# Side-chain edits in a minibinder against a Neiella HPF/RaiA protein

The starting design was a 94-residue, mostly helical minibinder, modelled against a helical face of an HPF/RaiA family ribosome-associated protein from Neiella.

Target sequence: MLIVLQSAGAPLTPSLEDYIRRRINFSLARFSNEVRKIKVRVSDTAGAGGSYVKRCLIKVSLKNNADVTIEDVQDKAVLAVDRAAHRAKKTLLRRLTQRRRKNRFQGSRFSHSAA

Starting design: SELEAIENYEFGPYSPATVRYMLRDLEIYAEYRRTGDRDAWLERLLALEDAADESVLREYYEYPDPEWMPEIVYIYRKGDAEAAIAAARRALAQ

Backbone model:
């Protein structure tokens, strides 16, 4: 499963990069058959009054479904990553269990009833 | 530093409810690996997460890296359900 890590501004330290990879694998590796690529972007966002917040953007490119994109903003990078990864997993799981209306899949092919 | 805090942060053991959630997650994955029935697995996993208490989901997904989490990920990738169940039971016993 291909995981691409990016940062905006300061580069990711090796330890934070390793943490992100572990959280992404923990949340998403079991769906690897459905996933083409996972992009994780971490950035700093200055809050009003000098407060810093961390933004984590996760984009899951799927083989046979629309992409899943999650953004989470927290006081700490680790928490932003954790929350974004969990939300990405839940959205992906719901997407994969949804039954799309497809003529083939519904078994409502009208050609079947014609003779 | 933040990174050293992550590596050295000691988390208490997960609650029994969270460990039971982890065991159920592992069991339904192990069944999928044995049967190949992906649709059943995805449906059971969604039902498991929808039924779980918010506190369980927060503890399981939103704690920084517990010590045994890397072993669980490894087991998911290698598909050894018995080892995964044993690892979760050891975490519960601490």
């Amino acid at each position: 499963m291909l995981i691409v890590l990016q940062s905006a501004g300061a580069p990711l330290t090796p330890s934070l990069e390793d943490y992100i990879r572990r959280r992404i694998n923990f949340s998403l590796a079991r769906f690897s058959n459905e996933v083409r690529k996972i992009k994780v972007r971490v950035s700093d966002t200055a809050g009003a009054g000098g407060s810093y917040v961390k933004r984590c953007l996760i984009k899951v490119s799927l083989k046979n479904n629309a992409d899943v994109t999650i953004e989470d903003v927290q006081d700490k990078a680790v928490l932003a990553v954790d929350r974004a990864a969990h939300r990405a997993k839940k959205t992906l799981l719901r997407r994969l269990t949804q039954r799309r209306r497809k003529n083939r899949f519904q078994g409502s092919r009208f050609s079947h009833s014609a003779a | 530093s933040e990174l050293e805090a992550i590596e050295n942060y000691e988390f208490g053991p997960y609650s029994p409810a969270t460990v039971r959630y982890m065991l159920r997650d592992l069991e339904i994955y192990a069944e999928y690996r044995r049967t190949g029935d992906r649709d059943a697995w995805l449906e059971r996993l969604l039902a498991l997460e929808d039924a779980a208490d918010e506190s369980v989901l927060r503890e399981y997904y939103e704690y920084p890296d517990p010590e045994w989490m890397p072993e669980i990920v490894y087991i998911y990738r290698k598909g050894d359900a018995e080892a995964a169940i044993a690892a979760a039971r050891r975490a519960l016993a601490q």

The binder's second helix lay against target Phe31 and Leu93, while its third and fourth helices gathered around target Phe26. Acidic binder residues paired with surrounding arginines and a lysine. All structures and effects on binding described here were computed, not measured.

## 1. Ile6→Glu and Tyr76→His

Binder Ile6, in a loop, rested against target Tyr19 and Val78, and Tyr76, in helix 4, against target Arg30. Together, the edits raised predicted affinity, and both were carried forward. His76 still touched Arg30, while Glu6 had no stable partner. The contacts did not explain the gain, and neither edit could be credited alone.

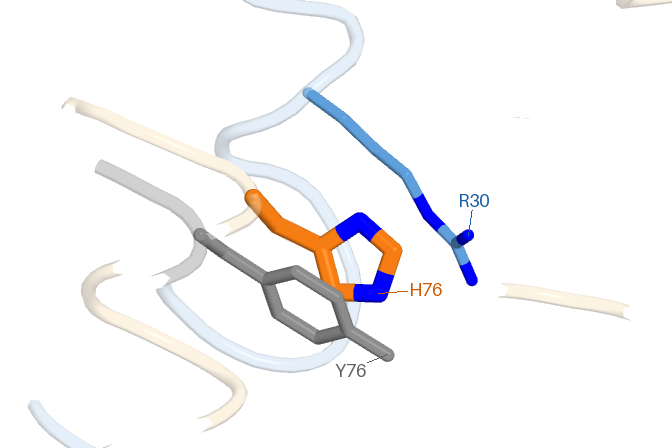
Tyr76→His beside target Arg30, with the old side chain gray, the new one orange and target residues blue. These views use one predicted model apiece and draw its polar contacts as dashes; the description keeps to bonds found in a majority of the models.

## 2. Asp25→Glu

Asp25, in helix 1, formed a salt bridge with target Arg30. This candidate was a large predicted regression from the best design so far. Glu25 bridged to both Arg30 and target Lys89, but binder Glu62 lost its hold on target His86. The longer side chain may have disturbed the neighbouring polar network.

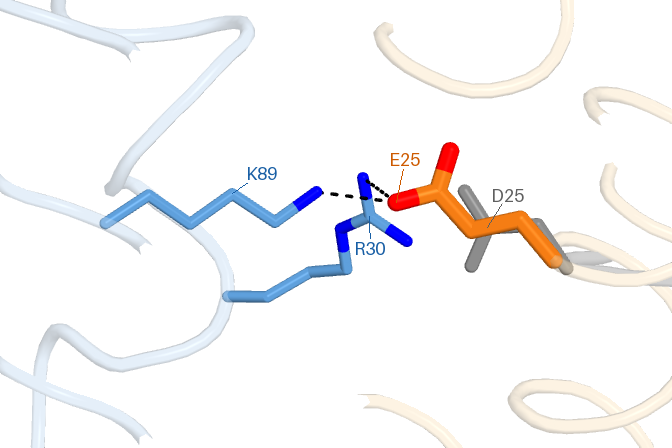
Asp25→Glu with target Arg30 and Lys89.

## 3. Gly36→Tyr

Gly36 sat in a loop without lasting target contact. Following the edit, the modelled complex was much less stable. No reliable binding arrangement emerged, possibly because the loop needed a backbone shape that glycine adopts most easily.

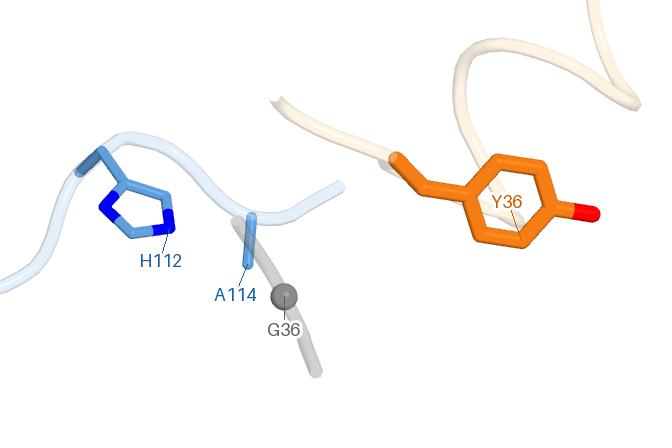
Gly36→Tyr overlaid on the earlier pose, with target His112 and Ala114.

## 4. Tyr61→Arg

Tyr61, in helix 3, contacted target Phe26, His86 and Lys89 and hydrogen-bonded to Arg30, Lys89 and, through backbone, Arg23. The edit lowered predicted affinity. The binder shifted, Arg61 touched only target Asp82, and binder Glu62 lost its bonds to target Arg83 and His86. An aromatic ring probably suited this basic site better than another positive charge.

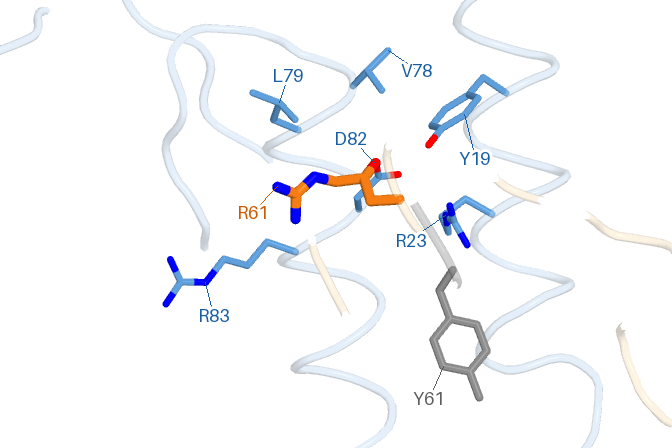
Tyr61→Arg with target Arg23, Asp82 and Arg83, the old binder overlaid on the new pose.

## 5. Gly36→Ala and Ile72→Val

Loop residue Gly36 had no regular partner, while Ile72, in helix 4, leaned on target Phe26. The pair fell far behind the best design so far in predicted binding. The binder could not be placed reliably. A stiffer loop, reduced cover of Phe26, or both may have been responsible.

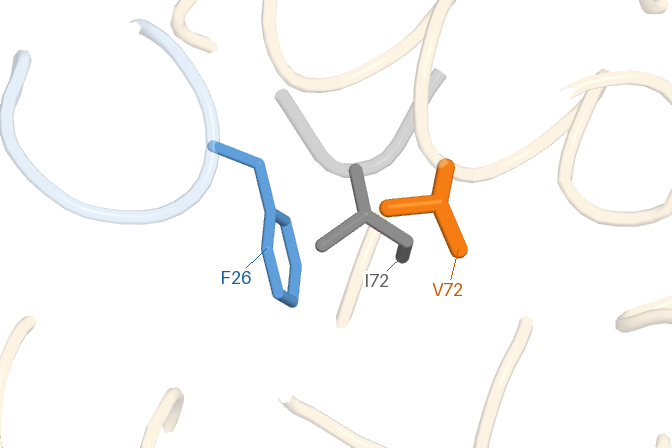
Ile72→Val overlaid on the earlier pose, with target Phe26.

## 6. Asp65→Glu

Asp65, in a loop, only grazed target Arg23. After the edit, the modelled complex was about equally stable, and aspartate was kept. Glu65 made no persistent contact, suggesting that extra reach mattered little here.

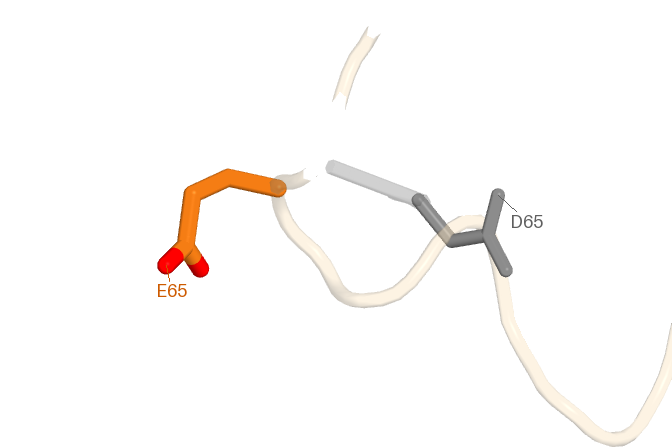
Asp65→Glu, the old binder overlaid on the new pose, with no target residue close enough to draw.

## 7. Asp37→Leu

Asp37, in the loop before helix 2, had no consistent target contact. The edit sharply lowered predicted affinity and left the binder's position uncertain. Interface contacts offered no explanation, but aspartate often caps the start of a helix, which leucine cannot do.

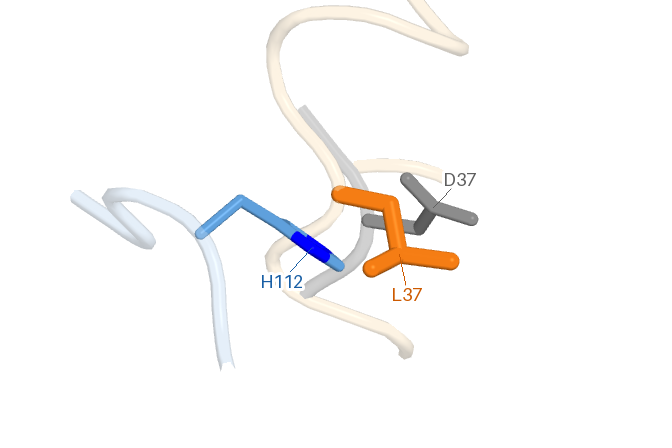
Asp37→Leu overlaid on the earlier pose, with target His112.

## 8. Tyr60→Met

Tyr60, in helix 3, lay against target Phe26. This candidate was a predicted regression from the best design so far. Met60 did not keep that contact, the binder moved, and its Tyr61 also left Phe26. The ring probably helped hold the aromatic cluster together.

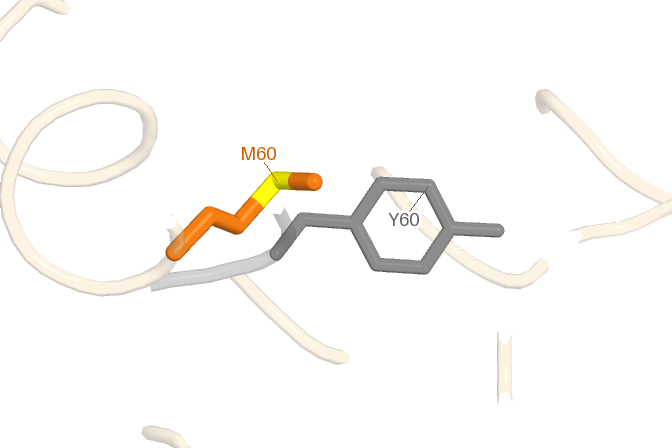
Tyr60→Met, the old binder overlaid on the new pose, with no target residue close enough to draw.

## 9. Glu2→Ser

Glu2, in the N-terminal loop, had no steady partner. With serine there, predicted stability of the complex was essentially unchanged, and the edit was not adopted. Ser2 also stayed unengaged, so this side chain appeared to contribute little.

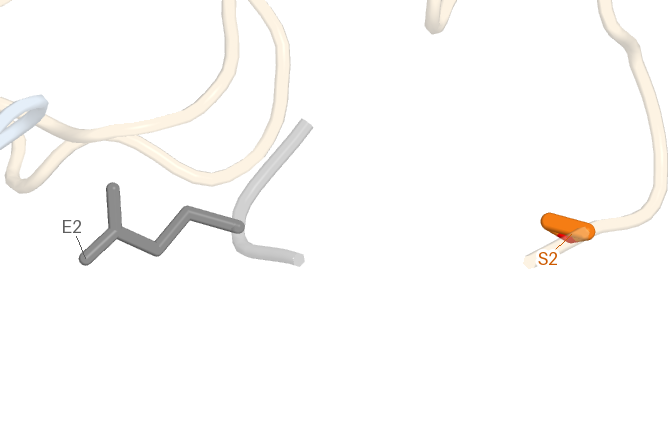
Glu2→Ser, the old binder overlaid on the new pose, with no target residue close enough to draw.

## 10. Glu49→Asp

Glu49, in helix 2, hydrogen-bonded to target His86, formed a salt bridge with Lys89 and touched Lys90. The edit raised predicted affinity and was carried forward. Asp49 kept only the Lys89 bridge, while binder Glu54 gained bridges to target Arg83 and Lys90. The shorter acid may have left room for those pairings.

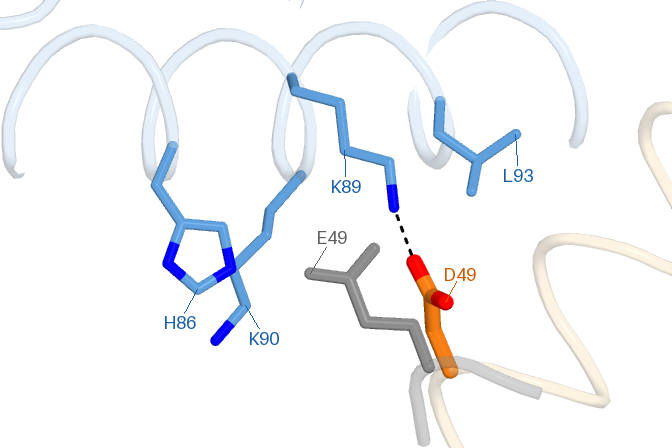
Glu49→Asp with target His86, Lys89, Lys90 and Leu93.

## 11. Met69→Glu

Met69, in helix 4, nestled against target Arg22, Arg23 and Phe26. This candidate was a predicted improvement on the best design so far and replaced it. Glu69 formed salt bridges with both arginines and still touched Phe26, so charge matching probably helped. The binder also shifted, giving up backbone hydrogen bonds to Arg23. Its Tyr9 now hydrogen-bonded to target Asp82, and its Pro64 met Arg23 and Phe26.

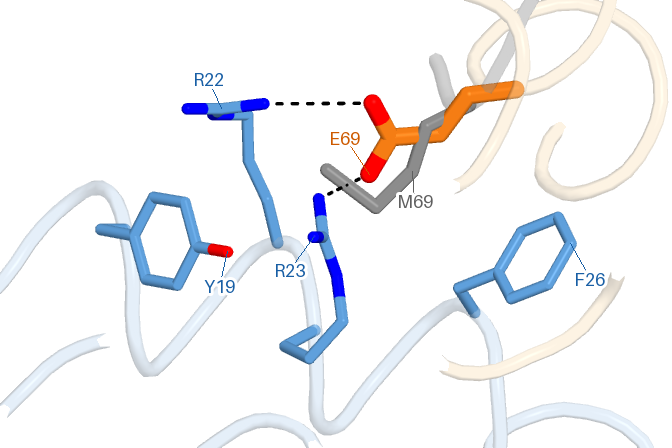
Met69→Glu with target Tyr19, Arg22, Arg23 and Phe26.

## 12. Pro64→Trp

Loop residue Pro64 sat against target Arg23 and Phe26. Following the edit, the modelled complex was far less stable. Trp64 touched target Arg22 and Arg23 but not Phe26, and the displaced binder lost its Glu69 bridge to Arg23 and its Tyr9 bond to target Asp82. The bulky ring probably crowded this site.

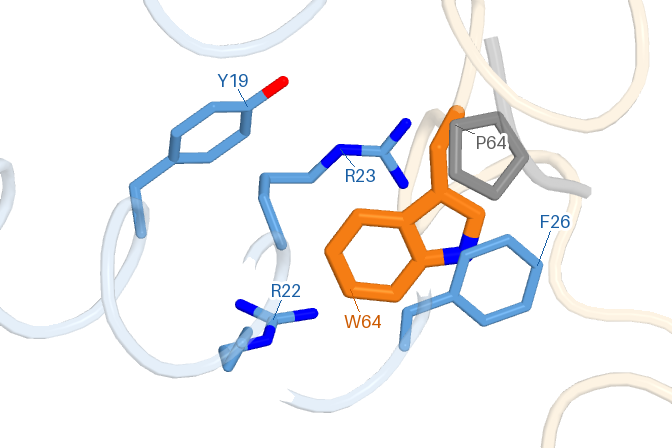
Pro64→Trp with target Tyr19, Arg22, Arg23 and Phe26.

## 13. Glu43→Met

Glu43, in helix 2, brushed target Thr97. The edit greatly lowered predicted affinity. Met43 settled against Thr97, but the binder moved, separating its Trp41 from target Phe31 and its Tyr9 from target Asp82. The peripheral contact apparently came at the expense of more useful ones.

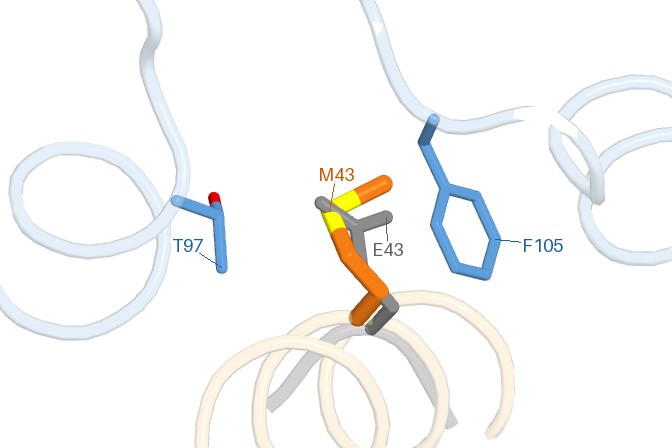
Glu43→Met with target Thr97 and Phe105, the old binder overlaid on the new pose.

## 14. Glu6→Thr

Glu6, in the N-terminal loop, now made marginal contact with target Val78. This candidate was a steep predicted regression from the best design so far. Thr6 found no stable partner, and the repositioned binder lost its Tyr9 bond to target Asp82 and its Pro64 and Ile72 contacts with target Phe26. Local contacts did not explain so large an effect.

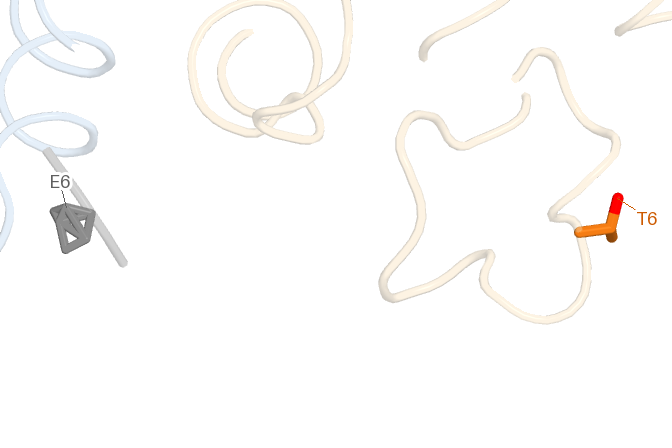
Glu6→Thr, the old binder overlaid on the new pose, with no target residue close enough to draw.

## 15. Ser1→Tyr and Leu46→Gln

N-terminal Ser1 hydrogen-bonded to target Asp44, and Leu46, in helix 2, pressed against target Leu93 and Thr97. With both edits, the modelled complex was much less stable and had no dependable geometry. Either losing the terminal bond or weakening the hydrophobic patch could have contributed.

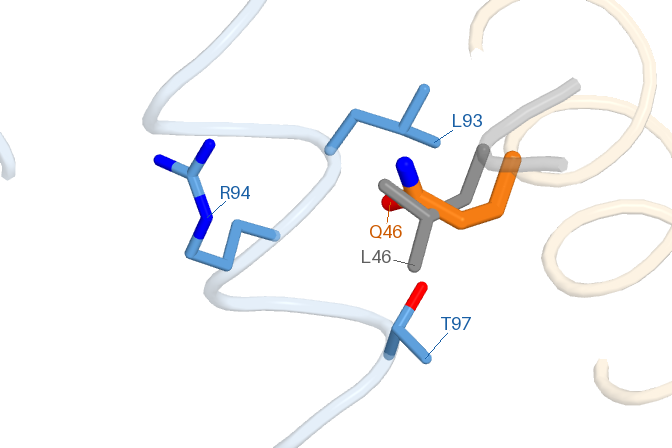
Leu46→Gln with target Leu93, Arg94 and Thr97.

## 16. Arg38→Tyr

Arg38, in helix 2, lay along target Glu34 and formed a salt bridge with it. The edit lowered predicted affinity. Tyr38 hydrogen-bonded to Glu34 and touched target Arg100, but the binder shifted, losing the contacts of its Tyr9 hydroxyl region with target Asp82 and its Pro64 with target Phe26. A neutral hydrogen bond seemed an incomplete substitute for the charge pair.

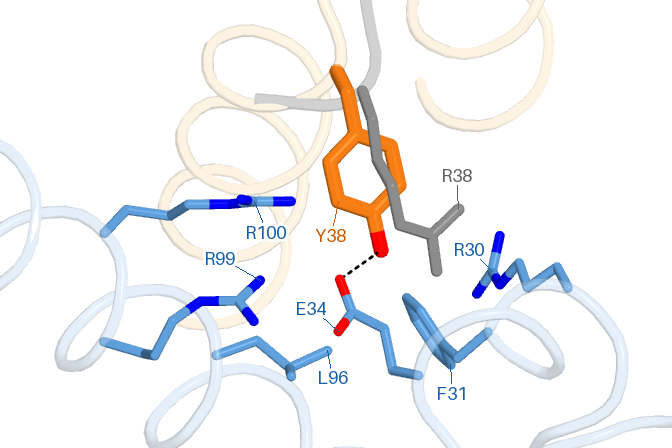
Arg38→Tyr with target Phe31, Glu34 and Arg100.

## 17. Leu46→Gln

Leu46, the helix 2 partner of target Leu93 and Thr97, was edited alone. The candidate was a large predicted regression from the best design so far, with no trustworthy placement. This edit was therefore enough for a loss like that of candidate 15, probably because a polar amide suited the hydrophobic patch poorly.

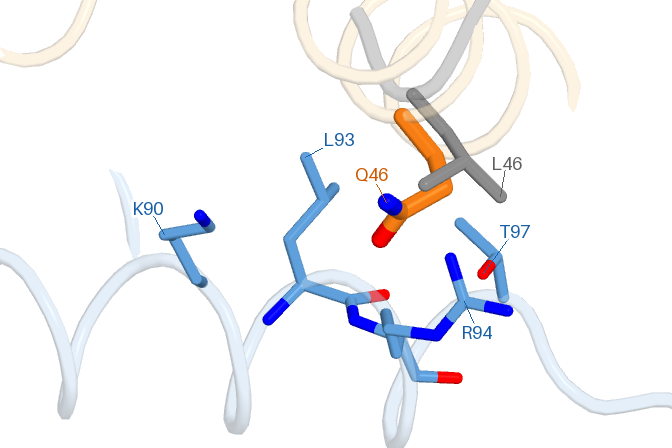
Leu46→Gln overlaid on the earlier pose, with target Lys90, Leu93, Arg94 and Thr97.

## 18. Glu69→Tyr

Glu69, in helix 4, bridged target Arg22 and Arg23 and touched Phe26. Following the edit, the modelled complex was far less stable, and its arrangement was unresolved. Tyrosine lacked glutamate's charge and was bulkier than the original methionine, and both features probably counted against it.

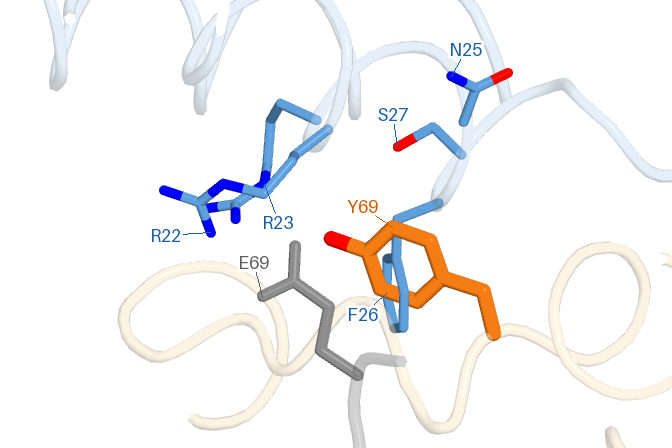
Glu69→Tyr overlaid on the earlier pose, with target Arg22, Arg23 and Phe26.

## 19. Arg38→Ile

Arg38, in helix 2, paired with target Glu34. The edit severely lowered predicted affinity and left no well-defined binding mode. Isoleucine could offer neither arginine's salt bridge nor tyrosine's hydrogen bond, which may explain the larger loss.

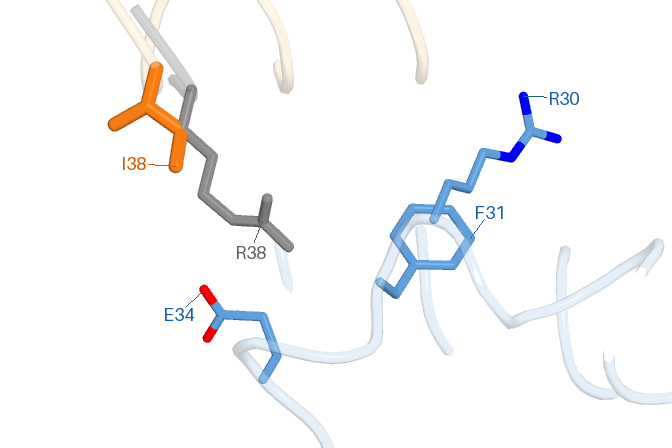
Arg38→Ile overlaid on the earlier pose, with target Arg30, Phe31 and Glu34.

## The best design and the target's preferences

Candidate 11 was best overall, carrying Ile6→Glu, Tyr76→His, Glu49→Asp and Met69→Glu. Its predicted binding was far better than that of the starting design, and its interface was modelled with confidence.

Final design: SELEAEENYEFGPYSPATVRYMLRDLEIYAEYRRTGDRDAWLERLLALDDAADESVLREYYEYPDPEWEPEIVYIHRKGDAEAAIAAARRALAQ

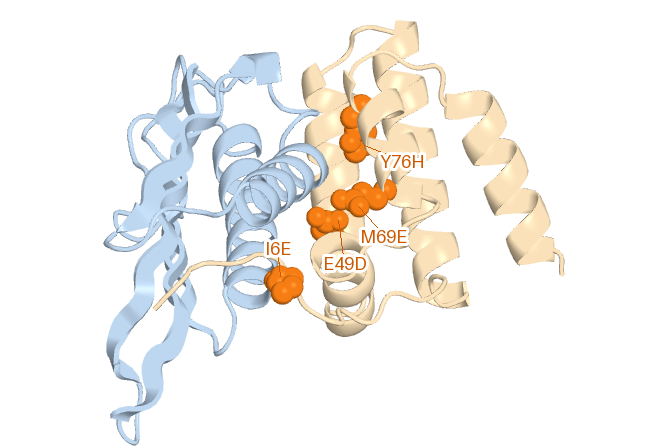
The final complex, with the target pale blue, the binder pale orange and side chains that differ from the start as orange spheres.

The predictions favored two nonpolar anchors. Binder Tyr60 and Tyr61, with compact Pro64 and hydrophobic Ile72, surrounded target Phe26. Binder Trp41, Leu42, Leu45 and Leu46 covered the patch around target Phe31 and Leu93, although only Leu46 was tested there.

Around these anchors, the predictions favored matched charges of suitable length: short aspartates at binder positions 25 and 49 for target Arg30 and Lys89, glutamate at 69 for target Arg22 and Arg23, and arginine at 38 for target Glu34. They disfavored bulky rings at binder positions 64 and 69, a polar side chain at 46, and loss of the rings at 60 and 61. They also favored keeping binder Glu6, Gly36, Asp37 and Glu43, which barely met the target but whose tested replacements all scored much worse.